# Nanobody substitutions against an AraC family transcriptional regulator

The target is an AraC family transcriptional regulator from Pseudomonadaceae, possibly a single domain of it.

Target sequence: MNQPYQLQYTYGFARMALRDQVVFKSIVGLLSGRTLASWAYVEGPADLLVEGEEGAPRVQLRTAEGEPLWVHWPLRASEVFDCLERAARAIGQRPAQSAGEALRLKHWPAASLLNGDHRYVRLATLLCARTMSLDELCERSGVPRHVAESFVRLMASHEMFQPAEALPAPAEQQAAAPVGLLARIRRSLGLGGASEAGR

Starting nanobody, numbered sequentially along the chain: QVKLQESGGGLVQPGESLTLSCAVSVRLLDNFLLGWYRQAPGKQREMVASINQEGEIDYLDSVKGRFTVSRDNTKNTVKLQMNSLKPEDTAIYYCNALRLEGGDIEEYWGQGTQVTVSS

The two are predicted to dock like this:
């Protein structure tokens, strides 16, 4: 049976012997479809950095968001699984954006990203139609915040959002267009993750 | 008990080719990480090539483009095609298998087969 569409995160290595990298990658492959997020190996910057130099007592796994995680030698699938689950939760609890950060989808997402989830379809409909913040998205959609956050992270990981500097402030109802519109102060979009999303 | 049996080693001239084969005595090879290691006299054993359960392949840099690893899960074999052999490839070559599922990772080694490339 097909699983719901997973978030995509990346991992890479530092100071780790080729054999140990191969074992780690193979364990991640074994765990495919069983973890909260899918994990793809990359050689460049990654969401998760795995470090296990020769002679070190343990392997360290680091995210920007959480405390370091540890796996003992020899590598074991159960320990790697636990660390991947914790890493995914830490990344998923990253403060999604600054308050007022503007979001707008470039276009309608591929059906595989929506995976038949009516909540995701509703969120996509709103973000294709107008620019809004995560708070406004939750308010308008009625979708629980954790679901909306998961959707936003999924879209960001596939580079689906318009660049923040190209967006106006989130749309608001106005009785008349403001004279000299202070829209020069756009609601800032501190979406730094866009620089490495999807990799 | 999992047993690994290498074959195909021998003495060759520089530039020649050899194919190593390893028979793995298991019911299902599917969830094994398979590989070839080598150990030259006075040196540490090093991984030469690996192929995992999903068919992902990794090579030692010095053999990339010359060596090719493959697996056949229906025949329970892993092979190493070694082309353009050099004297520095002279070593005992070991088949290696890691059972990835089932808690602790279990590692198995063959007895090794000698490859000698004349200088």
């Amino acid at each position: 049976m097909n699983q719901p569409y997973q978030l995509q995160y990346t991992y890479g290595f530092a100071r780790m012997a080729l054999r140990d990298q191969v074992v780690f990658k193979s364990i991640v492959g074994l765990l495919s479809g069983r973890t909260l997020a899918s994990w793809a190996y990359v050689e460049g910057p990654a969401d998760l950095l795995v470090e296990g130099e020769e002679g070190a007592p343990r392997v360290q796994l680091r995210t920007a968001e959480g405390e370091p995680l540890w796996v003992h030698w020899p590598l074991r699938a159960s320990e790697v699984f636990d660390c991947l689950e914790r890493a995914a939760r830490a990344i998923g609890q990253r403060p999604a954006q600054s308050a007022g950060e503007a979001l707008r989808l470039k276009h309608w997402p591929a059906a595989s990203l929506l995976n038949g989830d009516h909540r995701y379809v509703r969120l996509a409909t709103l973000l294709c139609a107008r620019t809004m913040s995560l708070d406004e998205l939750c308010e308008r959609s009625g979708v629980p915040r954790h679901v909306a956050e998961s959707f936003v992270r999924l879209m960001a990981s596939h580079e689906m959002f318009q660049p923040a500097e190209a967006l106006p402030a989130p749309a608001e109802q106005q009785a008349a267009a403001p004279v000299g519109l202070l829209a020069r102060i756009r609601r800032s979009l501190g979406l730094g993750g866009a620089s490495e999303a999807g990799r | 008990q999992v047993k690994l049996q290498e074959s195909g080693g021998g003495l060759v001239q520089p530039g020649e080719s050899l194919t190593l084969s390893c028979a793995v005595s298991v019911r299902l090879l599917d969830n094994f990480l398979l590989g070839w290691y080598r150990q030259a006299p006075g040196k540490q054993r090093e991984m030469v090539a690996s192929i995992n359960q999903e068919g992902e392949i990794d090579y030692l840099d010095s053999v990339k483009g010359r060596f090719t690893v493959s697996r056949d899960n229906t025949k329970n074999t892993v092979k190493l095609q070694m082309n353009s052999l050099k004297p520095e490839d002279t070593a005992i070559y070991y088949c290696n298998a890691l059972r990835l599922e089932g808690g602790d990772i279990e590692e198995y080694w063959g007895q090794g087969t000698q490859v000698t490339v004349s200088s």

All structures and binding outcomes here come from computational prediction, and none is an experimental measurement.

## CDR1 and CDR2 away from the contact surface

The first mutant carries I57T in CDR2, where Ile57 has no consistent contact with the target. The substitution is predicted to weaken binding and is not kept. Thr57 makes no contact either, but binder Asn52 loses its hydrogen bond to target Ser26, and binder Glu54 leaves target Gly29. The smaller, more polar side chain may change how the loop is supported.

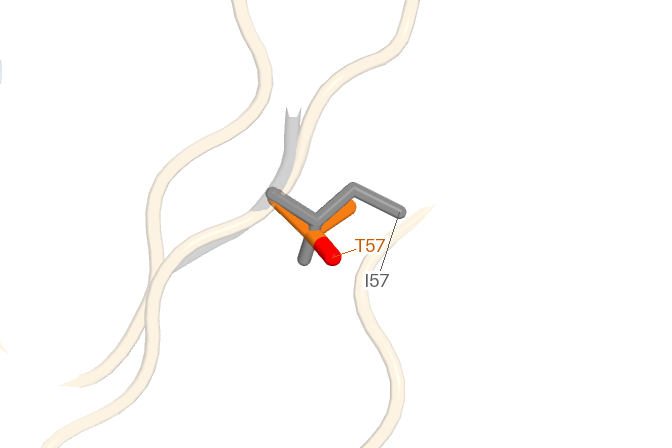
I57T, with no target residue near enough to draw; the close-ups show old side chains in gray, new ones in orange and target residues in blue. Dashes in these pictures mark polar contacts in a single prediction; the text follows the consensus of the predictions, so the two can differ.

L29F replaces a CDR1 leucine that also has no regular contact with the target. The modelled interaction gets stronger, and this mutant becomes the best design so far. Phe29 stays off the target, but the binder gains contacts from Gln53 to target Leu30 and from Leu60 to target Leu18, while its Ile105 moves from target Ile27 to Pro74. The effect is probably indirect, with the ring adjusting how the loops sit.

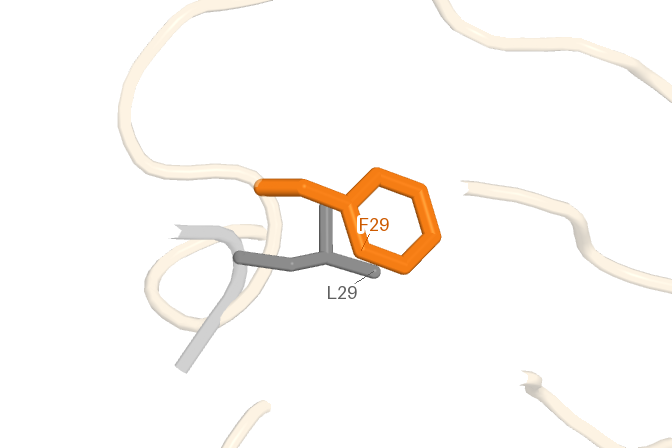
L29F, with no target residue within drawing range.

## Around target Lys25 and Ser26

In CDR3, L98F enlarges a leucine that only grazes target Arg19 and Val23. Predicted affinity falls, so Leu98 stays. Phe98 lies against target Val23 and Ser26, and binder residues 103 and 104 gain a backbone hydrogen bond to target Ala77 and a salt bridge to target Arg76, respectively. However, binder Leu33 loses target Val23, and binder Asn52 and Gln53 lose their hydrogen bonds to target Ser26. In this background the ring seems to displace its neighbours.

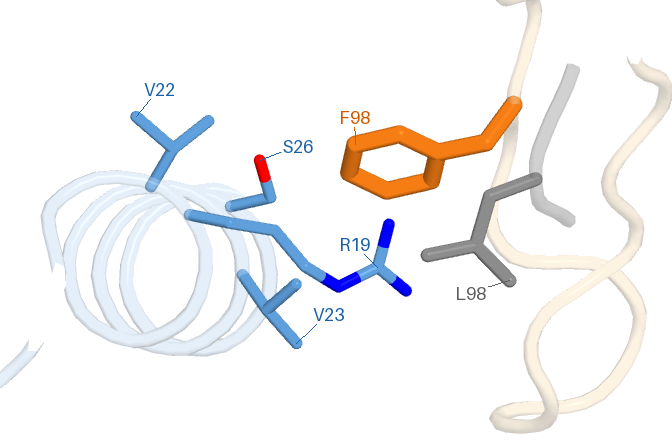
L98F beside target Arg19, Val22, Val23 and Ser26.

N52D alters the CDR2 asparagine that rests against target Ser26 and hydrogen-bonds to it. This mutant is predicted to bind worse and is set aside. Asp52 has no lasting contact, binder Gln53 loses target Ser26 and Leu30, and binder Leu33 loses target Val23. Aspartate has nearly the same shape, but it cannot donate a side-chain hydrogen bond, and its charge may be costly to bury.

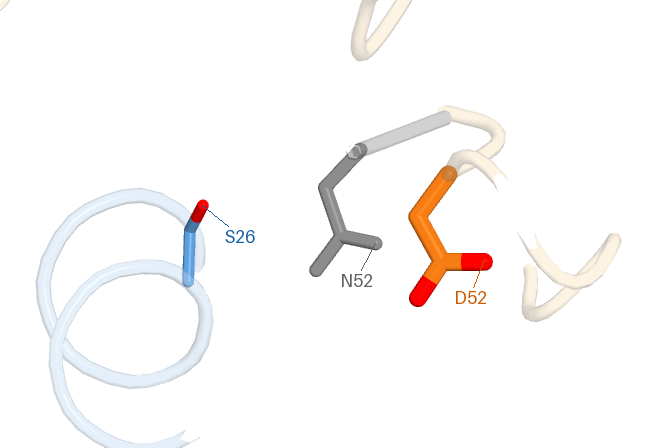
N52D with target Ser26.

E56D shortens a CDR2 glutamate that lightly touches target Lys25. The change is expected to hurt, and Glu56 is retained. Asp56 no longer reaches the target, which suggests that length matters even when charge is preserved. In CDR3, Asp104 gains a salt bridge to target Arg76 while Ile105 loses contact with it.

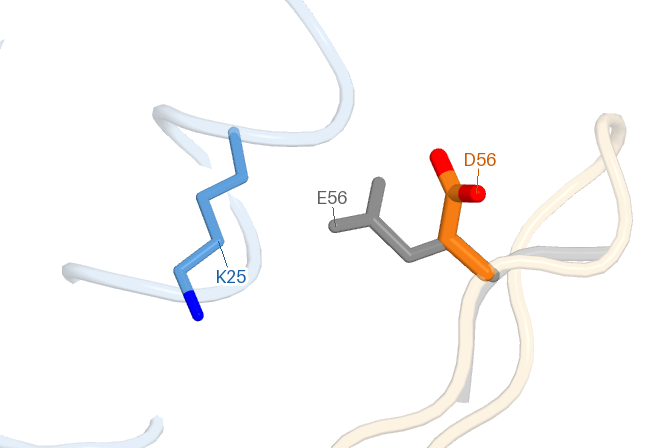
E56D with target Lys25.

## CDR3 along the target helix

Binder Leu100, in CDR3, sits against Val23, Ser26 and Ile27 on a target helix, and L100K makes it a lysine. Predicted affinity falls sharply, and the mutant is dropped. The model cannot place this binder with confidence. A likely reason is that the largely nonpolar patch offers little compensation for removing a charge from water.

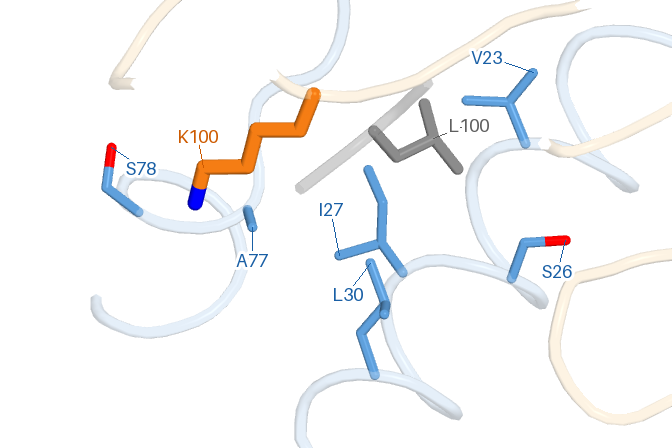
L100K overlaid on the earlier pose, near target Val23, Ser26, Ile27 and Leu30.

L100W puts tryptophan in place of the same leucine, over target Val23, Ser26 and Ile27. It is predicted to weaken binding, so Leu100 remains. Trp100 keeps target Val23 and Ile27 and reaches Leu30 and Leu75, and binder Asp104 pairs with target Arg76. Meanwhile binder Asn52, Gln53 and Leu60 lose their contacts with target Ser26, Leu30 and Leu18, respectively. The nonpolar chemistry appears suitable, but so large a ring may shift the rest of the binder.

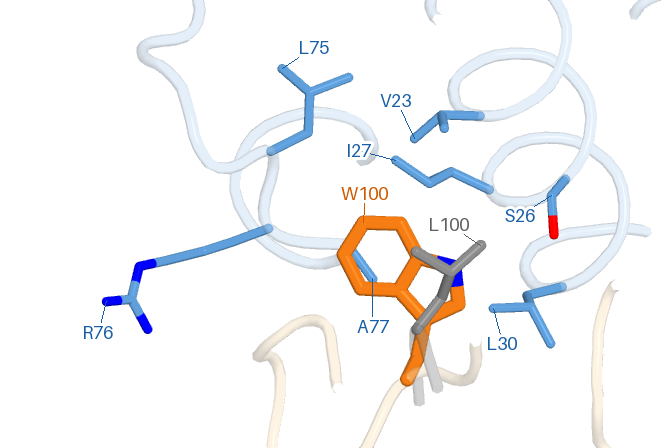
L100W among target Val23, Ser26, Ile27, Leu30 and Leu75.

Further along CDR3, E107W replaces the glutamate that forms a salt bridge with target Arg19. The modelled interaction gets much weaker, and the substitution is discarded. No reliable binding arrangement emerges. Tryptophan can stack against arginine, but here that apparently cannot replace the charge pair.

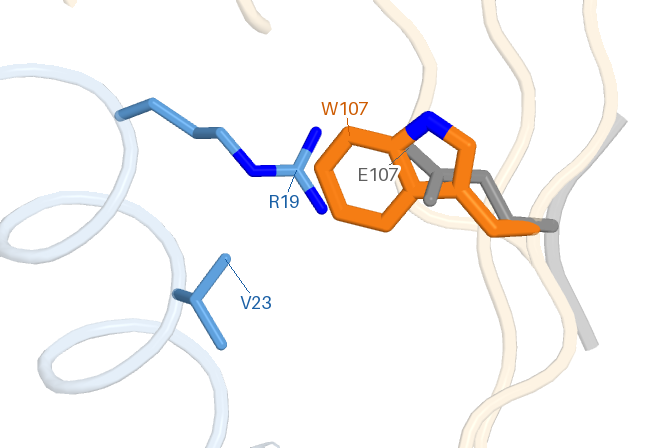
E107W superimposed on the earlier pose, with target Arg19 and Val23.

## The face bearing target Arg19, Val22 and Val23

S50T adds a methyl group to a CDR2 serine in marginal contact with target Val22. The mutant is predicted to bind far worse and is not carried forward. Its position on the target is uncertain. The slight original contact does not explain so large an effect, although there may be little room for a branched side chain.

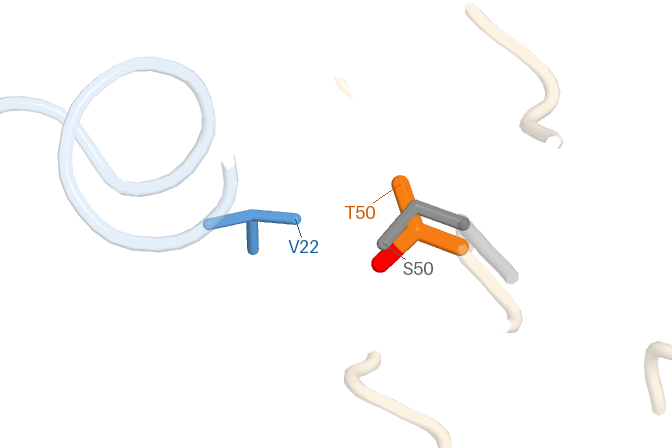
S50T with target Val22.

L100E places an acid at the CDR3 leucine that covers target Val23, Ser26 and Ile27. It is expected to hurt badly, and the leucine again stays. The model finds no convincing docking arrangement. Since lysine behaves similarly, the problem is probably charge of either sign on this nonpolar patch.

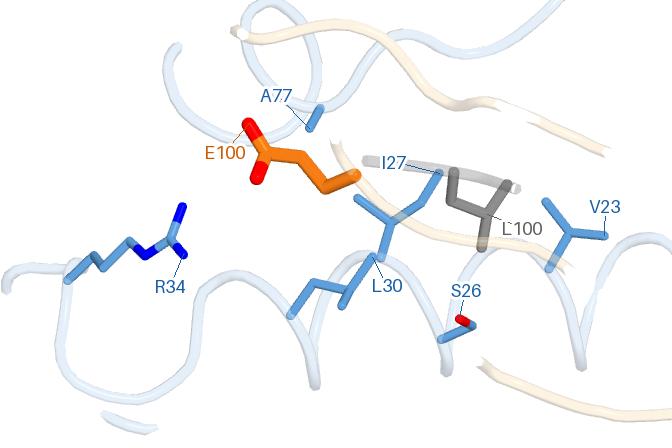
L100E near target Val23, Ser26, Ile27, Leu30 and Arg34.

In CDR1, L33Q changes a leucine that lies against target Val22 and Val23. Predicted affinity falls steeply, and the substitution is not adopted. The complex can no longer be modelled with confidence, plausibly because two valine side chains offer no hydrogen-bond partner for a buried amide.

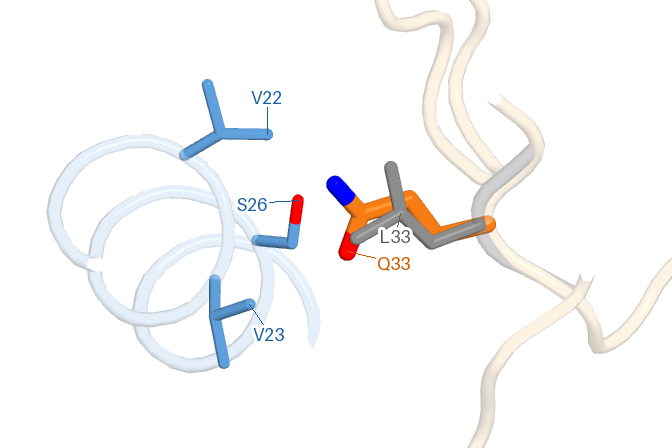
L33Q laid over the earlier pose, with target Val22, Val23 and Ser26.

E107Q swaps the CDR3 glutamate paired with target Arg19 for its neutral counterpart. This is predicted to weaken binding greatly, so Glu107 is kept. No dependable placement is found. Glutamine preserves size and polarity, so this result and E107W together point to the negative charge as the feature that matters.

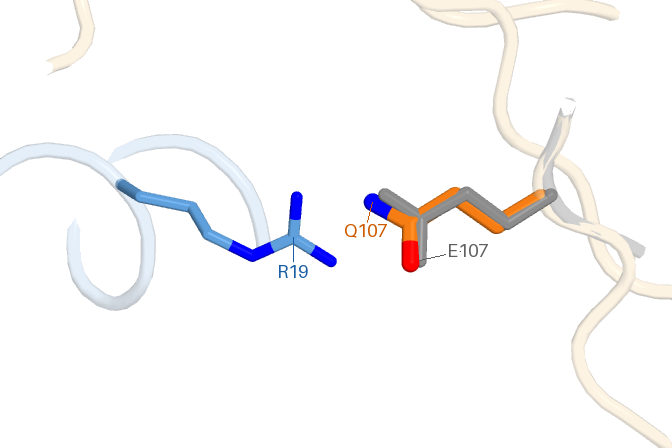
E107Q overlaid on the earlier pose, with target Arg19.

## The CDR loops from target Val22 to Ser78

S50D/G103N/D104G changes CDR2 and CDR3 together. Beforehand, binder Ser50 brushes target Val22, Gly103 makes a backbone hydrogen bond to target Arg76, and Asp104 lightly touches that arginine. The modelled interaction gets far weaker, and none of these substitutions is kept. The binder docks differently: Asn103 makes a backbone hydrogen bond to target Ser26 and contacts Leu30, Gly104 skims target Ser26, and Asp50 grazes target Leu18 and Arg19. A charge near target Val22 or an altered CDR3 shape could be responsible, but the effects cannot be separated.

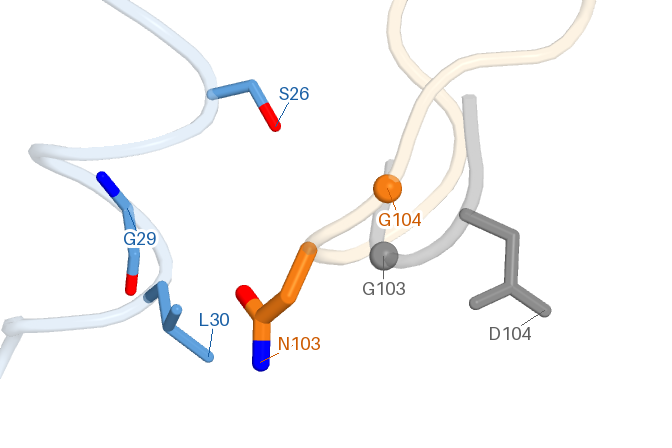
G103N/D104G with target Ser26, Gly29 and Leu30, the earlier binder superimposed on the mutant's pose.

N52Y introduces an aromatic ring at the CDR2 asparagine that hydrogen-bonds to target Ser26. The mutant is predicted to bind much worse and is left behind. The model settles on no trustworthy arrangement. Tyrosine is probably too bulky this close to the helix, and with N52D the result suggests that a compact, neutral side chain suits the position.

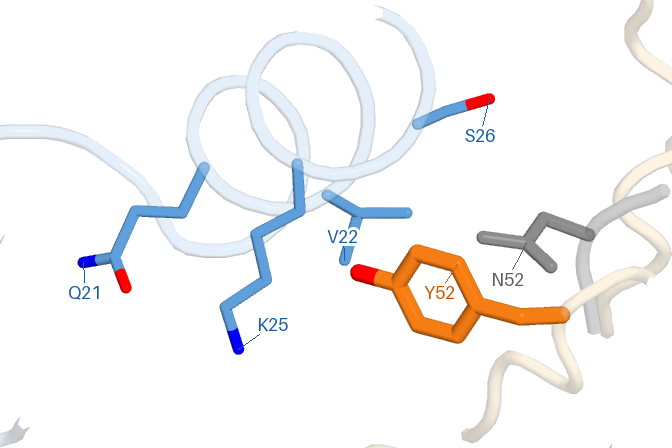
N52Y beside target Gln21, Val22, Lys25 and Ser26.

L33V shortens the CDR1 leucine that contacts target Val22 and Val23. Predicted affinity rises, and this mutant, which also carries L29F, is now the best design so far. Val33 only brushes target Val22 and Ser26. Binder Glu56 comes to rest against target Lys25, while binder Leu60 leaves target Leu18. Unlike glutamine, valine keeps the site nonpolar, and its smaller size may let the surrounding residues settle more comfortably.

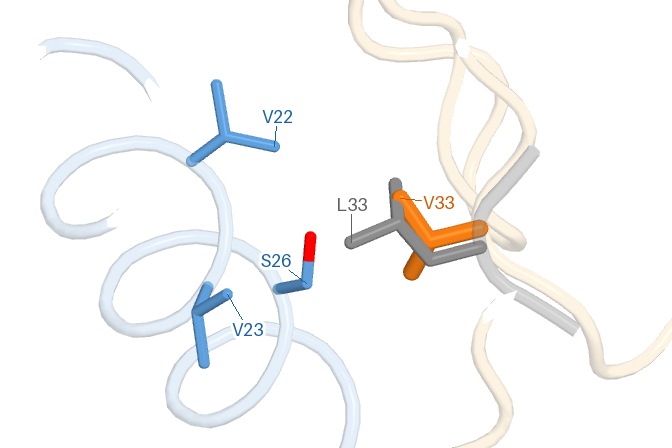
L33V with target Val22, Val23 and Ser26.

F32Y adds a hydroxyl to the neighbouring CDR1 phenylalanine, which has no persistent target contact. Predicted affinity is essentially unchanged, and Phe32 is retained. Tyr32 also stays off the target, which probably explains the indifference, although binder Gly103 gains a backbone hydrogen bond to target Arg76.

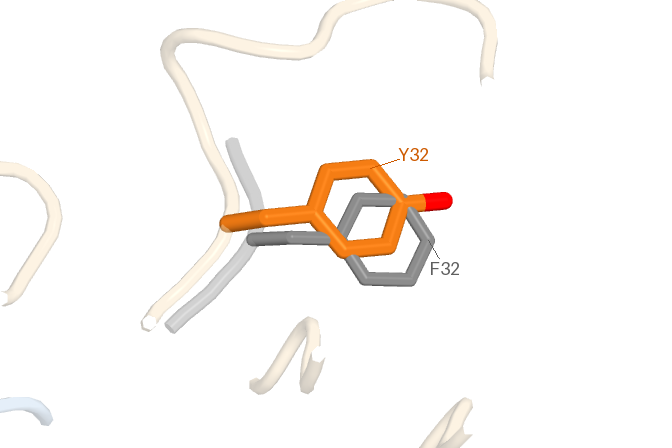
F32Y, with no target residue close enough to show.

L98F/L100F/G103D lies entirely in CDR3. Binder Leu98 grazes target Arg19 and Val23, Leu100 covers target Val23, Ser26 and Ile27, and Gly103 has only slight contact with target Arg76. The combination is predicted to strengthen binding and is carried forward. Phe98 lies across target Val22, Val23 and Ser26, and Phe100 against target Val23 and Ile27. Asp103 contacts target Arg76 and Ser78, pairs its backbone with that of target Ala77, and hydrogen-bonds to the backbone of Ala77 and Ser78 and to the Ser78 side chain. These two target residues are helical and follow a loop, so the aspartate may cap the start of a helix, a common role for it.

Binder Asn52 and Gln53 lose their hydrogen bonds to target Ser26, and binder Glu54 leaves target Gly29, so the new CDR3 contacts appear to outweigh losses in CDR2. No single substitution can be credited. L98F is predicted to hurt alone in the Leu33 background, and its fit here may depend on the smaller Val33 or on the accompanying changes.

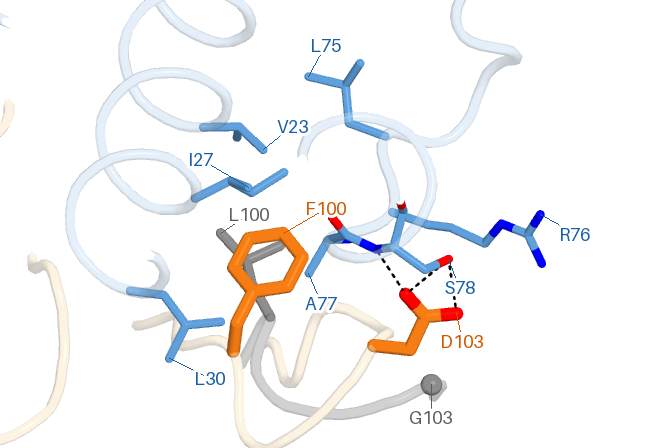
L100F/G103D with target Val23, Ile27, Arg76, Ala77 and Ser78.

## The complex as a whole

The best design overall is L29F/L33V/L98F/L100F/G103D. It is predicted to bind far better than the starting nanobody, and its interface is modelled with confidence.

Final sequence: QVKLQESGGGLVQPGESLTLSCAVSVRLFDNFVLGWYRQAPGKQREMVASINQEGEIDYLDSVKGRFTVSRDNTKNTVKLQMNSLKPEDTAIYYCNAFRFEGDDIEEYWGQGTQVTVSS

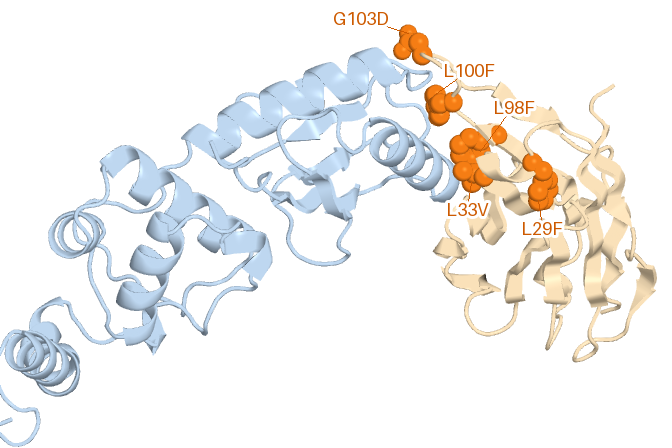
The final complex, with the target in pale blue, the binder in pale orange and the side chains that differ from the start as orange spheres.

## What the target wants from a binder

The predictions favor nonpolar cover for the target helix at Val22, Val23 and Ile27, supplied by binder Phe98 and Phe100, with framework Met47 against target Leu18, Arg19 and Val22. Polar contacts surround this patch. Target Arg19 takes a salt bridge from binder Glu107 and a hydrogen bond from framework Tyr37, target Lys25 pairs with binder Asp58, and target Ala77 and Ser78 hydrogen-bond to binder Asp103. Of these, only the acid at 107 is tested in isolation, and the two phenylalanines and Asp103 are supported only as a set.

Close to the helix, the predictions favor modest side chains: valine at binder position 33, serine at 50 and asparagine at 52. Away from the target, they prefer Phe29 and Ile57, probably for their effect on the loops. They disfavor charge or tryptophan at 100, a polar amide at 33, threonine at 50, aspartate or tyrosine at 52, a shorter acid at 56 and loss of the negative charge at 107.